# Fitting a nanobody to a DUF1643 protein

The nanobody covers a surface of loops and helix on a DUF1643 domain-containing protein from Verrucomicrobiota. A loop near the target's C-terminus presents a lysine, a leucine and a tyrosine, while a helix from earlier in the chain adds a proline and two arginines.

Target sequence: MMRNDCVFSRDRRYRYTLIHRWDELLNPERGIAWICLNPSTADENQLDPTLRRIRAFSAAWGYGYFVMLNAFAWRATLPADMKRVADPVGPDNDRWIAHWAARVDRVMLGWGEHGAHLGRDRAVLRLLNPANTFCLQRNASTQPKHPLYVAQATPPAPFAFPALEAPPQ

Starting nanobody: QVQLVESGGGLVQPGGRLRLSCAASGFTSSIDAMQWYRQSPGTERELVAAIIMKDGSTDYGDSVKGRFTISRDNAKTTVYLEMNSLKPEDTATYYCSARNDDDDYWGRGTQVTVSS

In silico complex, binder last:
Amino acid sequence: MMRNDCVFSRDRRYRYTLIHRWDELLNPERGIAWICLNPSTADENQLDPTLRRIRAFSAAWGYGYFVMLNAFAWRATLPADMKRVADPVGPDNDRWIAHWAARVDRVMLGWGEHGAHLGRDRAVLRLLNPANTFCLQRNASTQPKHPLYVAQATPPAPFAFPALEAPPQ
Amino acid sequence: QVQLVESGGGLVQPGGRLRLSCAASGFTSSIDAMQWYRQSPGTERELVAAIIMKDGSTDYGDSVKGRFTISRDNAKTTVYLEMNSLKPEDTATYYCSARNDDDDYWGRGTQVTVSS
């Protein structure tokens, strides 16, 4: 099992990035980013079920690595636990999202219904370019469905951004 | 009214087996996925197994892989967890979860105790 490159906060309560590489020969520089709700248990030494499924999708599409990002950087297994935290986003999360979104070929969204918490879905979309932003499926609410809940053969589709409100004058 | 009802928990000796069931009712839209979680006192809930209802694909926590099997009935309203080669560290409350477009739903849990 290959080691992962991670960026955590000092107390390891936030995980801002996880980079997993598997193709050292054919497509080592072809990268894809995924933005889900929040990190769970994956770290430098292990993937979790979500990241194993993300690797399966990404490898099938010919990418050599993924960068895992999240709408909220706070590590928790359950969304309810993340929502109880005073600052679930993390002070460096937007910088890491913007950094990697500008550097990969494709950005996949999968934060589900809970991504609307604190308006975070819209805040993240303001960091992204619609031209390279995709999802697997949408919920009835138009939120991008989490990849763990989508059939493996599902192709990616462009993500239509909602109208993003201008700040109040 | 949406309900998830777990059954099949109990006391078993190490090396034993149990079969948990979770029956889903009251859903107005199709269920995308069903899952089993477990929790021991003083720990966070842990994903045990998941199944995608449309295509039947599955995933497992590392600690149970090869020993536990998740499956579903033909009507896609009940999931099962076949638990083999049980160990004392499998002792926990086991929770069923279901997801559709709208929300996450949780059962009340069923206790599994593995004790010699």

Numbering is sequential along each chain and follows no antibody scheme. All structures and outcomes are computed rather than measured, with shifts in binding reflecting how a structure prediction model rates each variant's interface. Each variant is built on and compared with the reference, the best design so far.

## D32→E + R99→L

D32→E in CDR1 with R99→L in CDR3 is predicted to impair binding. In the starting design, D32 forms a salt bridge with the target's K145, and R99 lies against the target's Y149. Glutamate keeps the charge on a longer arm, while leucine removes a charge. The variant cannot be placed reliably, so its contacts do not show which change is responsible. Neither is kept.

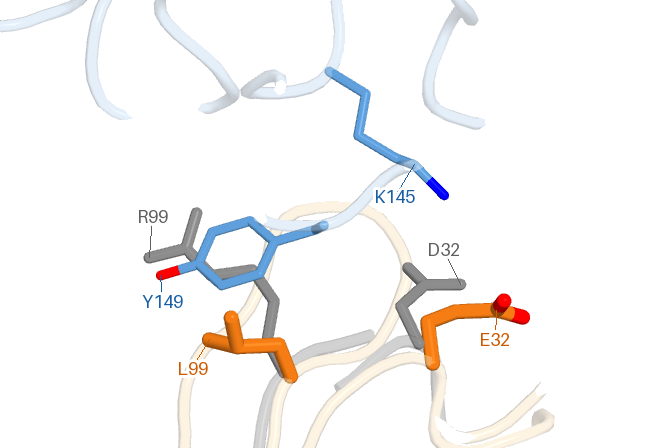
D32→E + R99→L laid onto the reference pose, with old side chains in gray, new ones in orange and the target's K145 and Y149 in blue. Each close-up shows one of several predicted models, with close polar atoms joined by dashes; a bond that most other predictions lack is treated as absent in the text.

## Q35→F + R99→H

Predicted affinity increases with Q35→F + R99→H. Q35 in CDR1 gives up a hydrogen bond to the target's Y149, and the phenylalanine rests on both that tyrosine and neighbouring L148. H99 maintains the arginine's contact with Y149. Rings plausibly suit this largely nonpolar patch, but neither change can be credited alone. This variant becomes the reference.

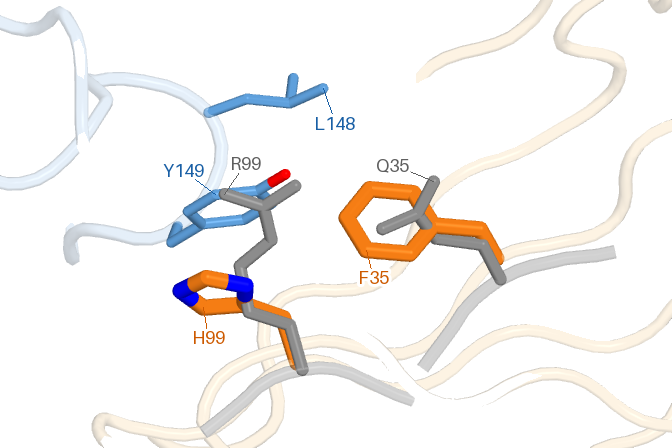
Q35→F + R99→H beside the target's L148 and Y149.

## I52→L

I52→L in CDR2 scores about level with the reference. Isoleucine touches the target's Y149, whereas leucine also reaches V150 and A151. Meanwhile, the binder's D55 loses its hold on the target: a salt bridge to R53, contact with A151 and a hydrogen bond to the Q152 backbone. Gains and losses may cancel, and the reference stands.

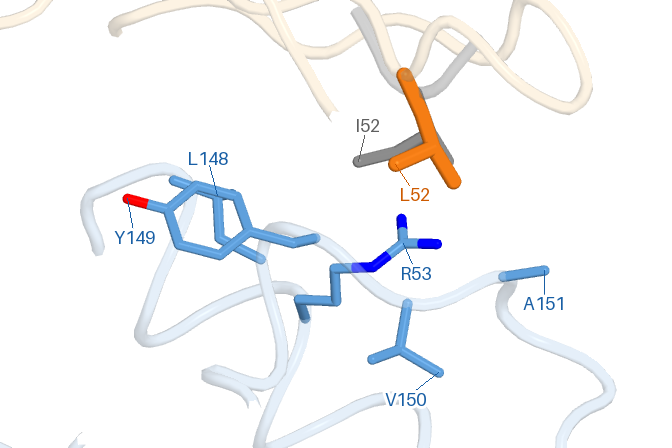
I52→L with the target's R53 and L148 through A151.

## D32→V

On its own, D32→V is predicted to be severely damaging. Valine cannot form the salt bridge with the target's K145, and no dependable binding arrangement emerges. In this background, the charge pair may help hold the nanobody in place. D32 stays.

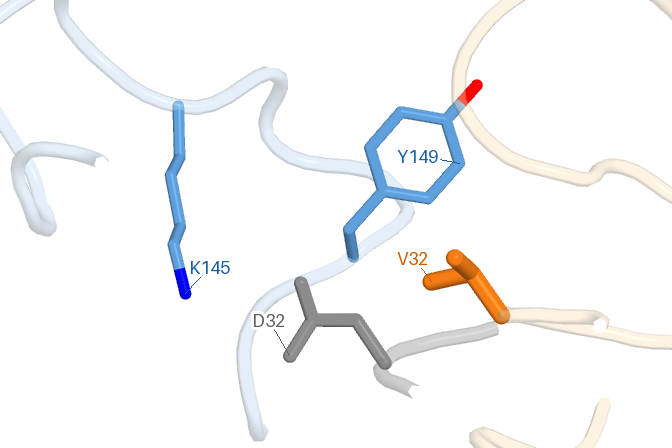
D32→V near the target's K145 and Y149.

## I52→F + D101→Y

The variant carrying I52→F + D101→Y scores far below the reference and is dropped. I52 lies on the target's Y149, while D101 in CDR3 touches the target's N139 and pairs with K145. Both replacements add bulk, and tyrosine also removes a charge. Crowding or the missing salt bridge could be responsible, but the modelled complex is too uncertain to tell.

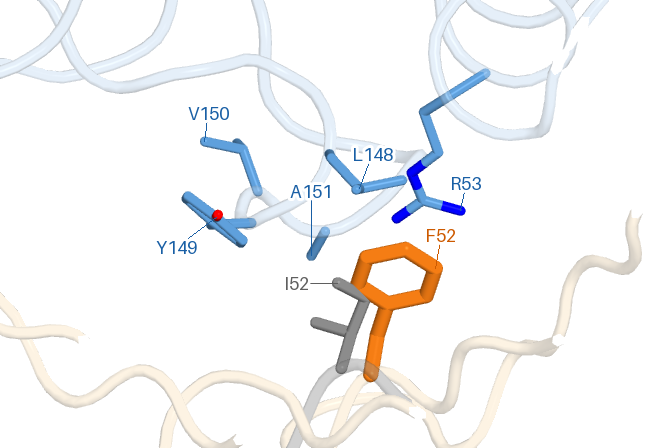
I52→F with the target's R53 and L148 through A151.

## F35→S

F35→S is predicted to be tolerated, with binding essentially unchanged. Serine gives up the ring's contacts with the target's L148 and Y149 and makes no lasting ones of its own, which suggests that the ring brings little net benefit. The reference retains F35.

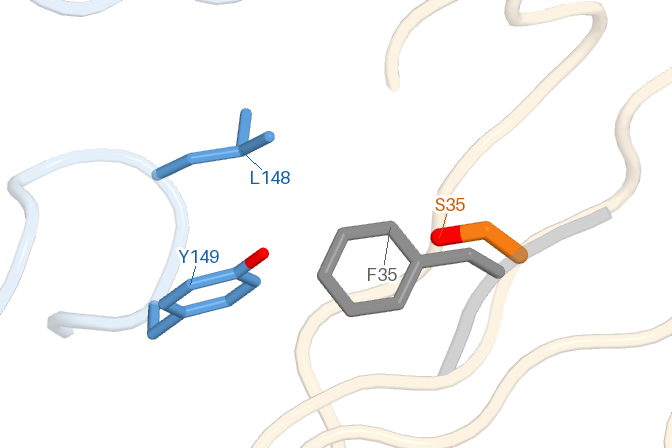
F35→S beside the target's L148 and Y149.

## D32→V + I52→L + D59→I

Together, D32→V + I52→L + D59→I are predicted to improve binding. V32 trades the salt bridge with the target's K145 for contact with Y149, and L52 spans the target's Y149 and A151. In CDR2, I59 loses the aspartate's salt bridge to the target's R52, but stays on P49 and reaches R53.

Elsewhere, the binder's R45 meets the target's T77, and the binder's D62 hydrogen-bonds to the backbone of the target's L47. The binder's A33 leaves Y149, and its D55 lets go of R53 and A151. This redistribution may explain why valine at 32, so costly alone, is now accommodated. All three changes enter the reference.

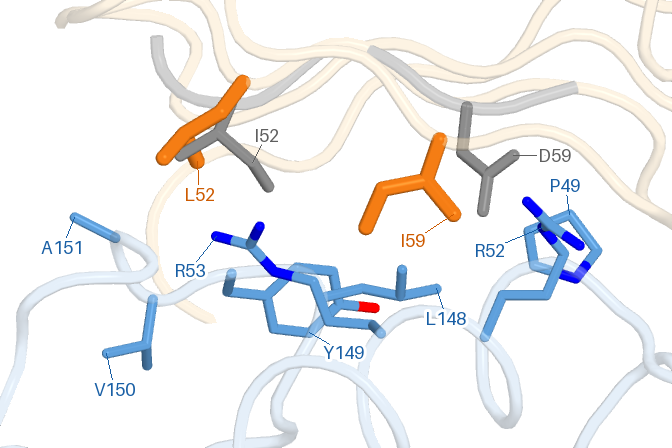
I52→L + D59→I with the target's P49, R52, R53 and L148 through A151.

## F35→Q

With F35→Q, restoring the original glutamine, the nanobody is predicted to bind better. Glutamine only grazes the target's L148 and Y149, where phenylalanine sits closely, yet other binder residues gain target contacts: A33 with Y149, A50 with L148 and L52 with V150. A slimmer side chain may let them settle onto the loop, although serine's neutral result in the earlier background suggests that size is not everything. Q35 is carried forward.

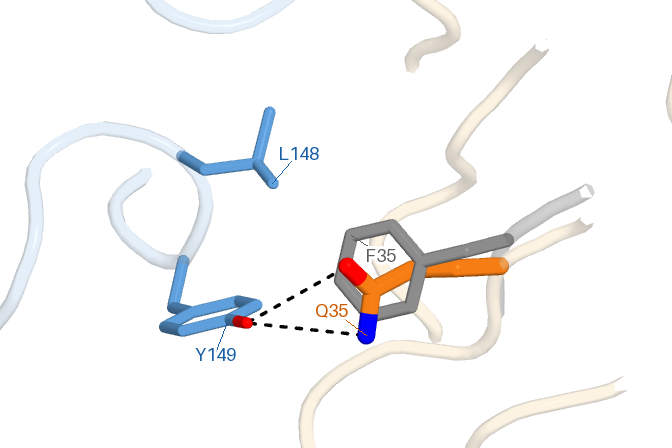
F35→Q next to the target's L148 and Y149.

## D55→T

Predicted affinity decreases sharply with D55→T in CDR2. D55 merely brushes the target's A151 in the reference, and the variant has no trustworthy placement, so the contacts do not explain the loss. The aspartate stays.

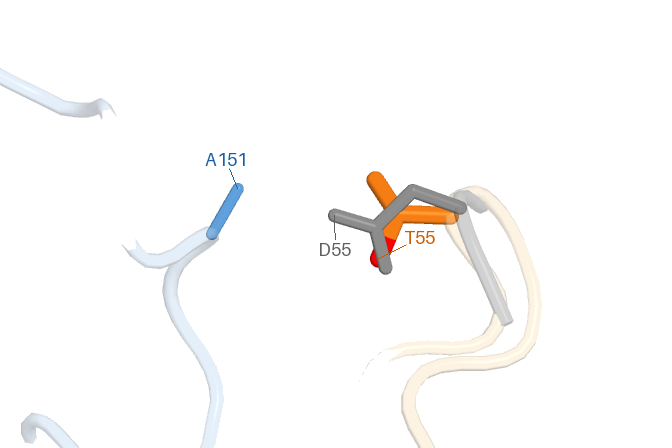
D55→T laid onto the reference pose near the target's A151.

## H99→L + D101→H

H99→L + D101→H is predicted to impair binding greatly. The changes remove the ring lying against the target's Y149 and the carboxylate paired with its K145. Histidine, mostly neutral, is no substitute in a salt bridge to lysine. With the variant's position unresolved, either loss could matter, and neither change is retained.

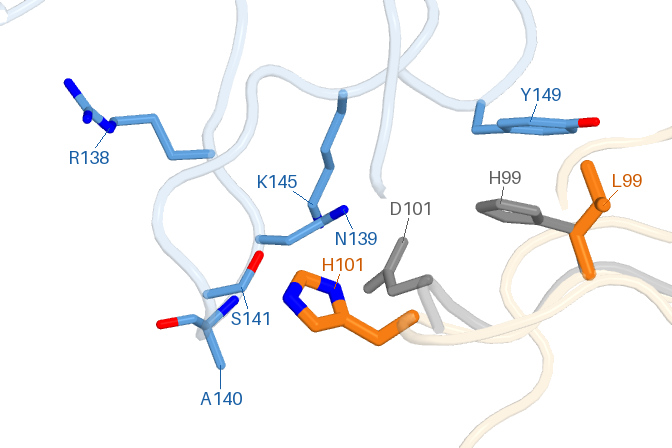
H99→L + D101→H laid onto the reference pose, with the target's R138 through S141, K145 and Y149.

## D55→Q + D101→P + D103→S

The combination D55→Q + D101→P + D103→S scores far below the reference and is set aside. D103 has no persistent target contact and D55 only a marginal one, but D101 pairs with the target's K145. Three negative charges disappear, and proline may also distort CDR3. No reliable complex is available to separate these effects.

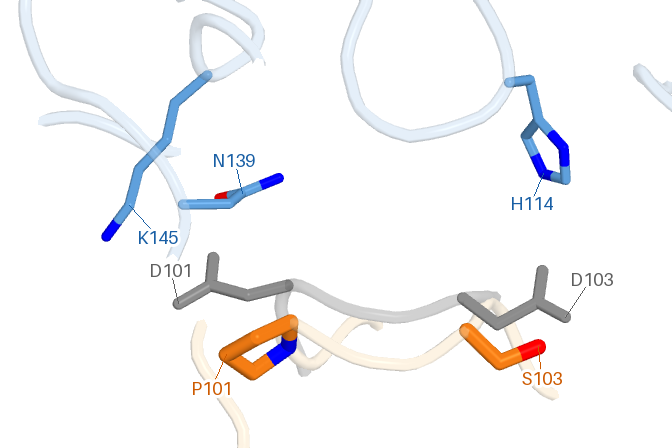
D101→P + D103→S laid onto the reference pose, with the target's H114, N139 and K145.

## A50→L + H99→F + D101→Q

A nanobody with A50→L + H99→F + D101→Q is predicted to bind much worse. The original residues meet the target's L148, Y149 and K145, respectively, while their replacements cannot be located with confidence. Leucine may be too large at 50, and glutamine lacks the charge of D101, though neither explanation is isolated. The reference is unchanged.

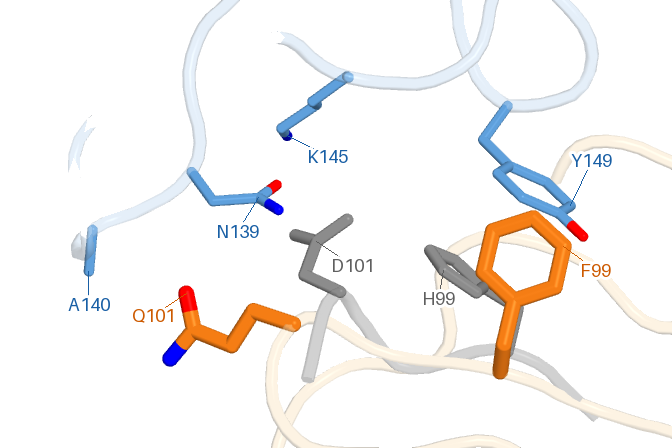
H99→F + D101→Q laid onto the reference pose, with the target's N139, A140, K145 and Y149.

## V32→E + L52→I

Predicted affinity decreases with V32→E + L52→I. E32 forms a salt bridge with the target's K145 in place of valine's contact with Y149, and I52 keeps Y149 but no longer reaches V150 or A151. The binder's Y37 and R45 also leave the target's T77, and its A50 leaves L148. New contacts from the binder's E44, D55 and I59 apparently do not compensate, and V32 and L52 remain.

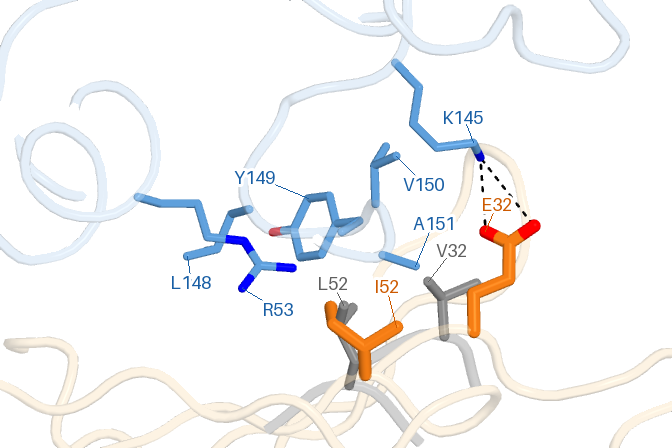
V32→E + L52→I with the target's R53, K145 and L148 through A151.

## I59→D + H99→L

I59→D + H99→L is predicted to be highly damaging. I59 lies across the target's P49, R52 and R53, and H99 against its Y149. Aspartate might be expected to recover its salt bridge to R52, but the variant finds no well-defined binding position. Every variant with leucine at 99 has fared poorly, although always alongside another change. Both changes are discarded.

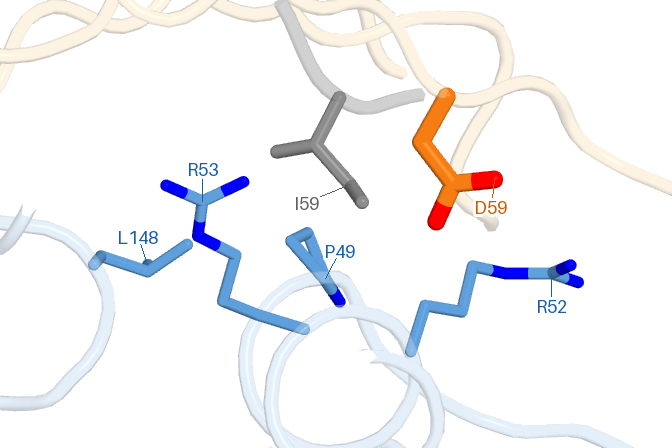
I59→D with the target's P49, R52, R53 and L148.

## S57→G + I59→A

S57→G + I59→A, both in CDR2, scores far above the reference and replaces it. S57 only skims the target's R53, and glycine makes no stable contact. A59 retains the target's P49 and R53 but not R52. The binder's Y60 also loses its backbone hydrogen bond to that arginine, and its L52 loses the target's V150. The contacts therefore do not explain the gain; smaller residues and a more flexible backbone may ease the fit against the helix.

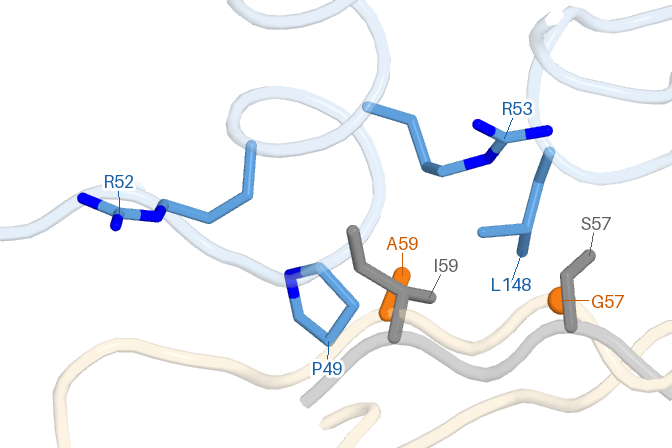
S57→G + I59→A with the target's P49, R52, R53 and L148.

## The resulting design: D32→V + I52→L + S57→G + D59→A + R99→H

This last variant is the best overall. It has a confidently modelled interface and is predicted to bind far better than the starting nanobody.

Final sequence: QVQLVESGGGLVQPGGRLRLSCAASGFTSSIVAMQWYRQSPGTERELVAAILMKDGGTAYGDSVKGRFTISRDNAKTTVYLEMNSLKPEDTATYYCSAHNDDDDYWGRGTQVTVSS

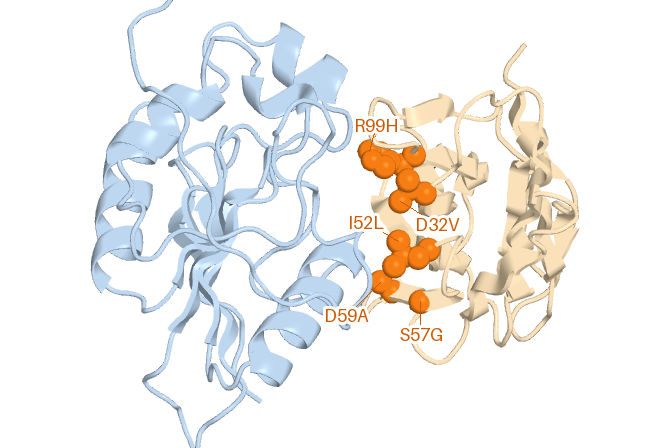
The final complex, with the target in pale blue, the binder in pale orange and side chains that differ from the start as orange spheres.

## What this target wants from a binder

The predictions favor surrounding the target's L148 and Y149 with modest, mostly nonpolar side chains: the binder's V32, A33, A50 and L52, together with H99. Valine at 32 depends on context, being favored when introduced with L52 and I59 but not alone. At binder position 35, glutamine is preferred to phenylalanine despite making less contact. Facing the target's P49 and R53, the small pair G57 and A59 does best.

Around this centre, the favored design keeps D101 paired with the target's K145 and D62 with its R52, while framework residues Y37, R45 and W106 cover the target's T77 and L78. The predictions argue against threonine in place of D55, however slight its contact appears. They also caution against replacing D101, putting leucine at 99 or adding bulk at 50 or 52, though that evidence comes only from combined changes.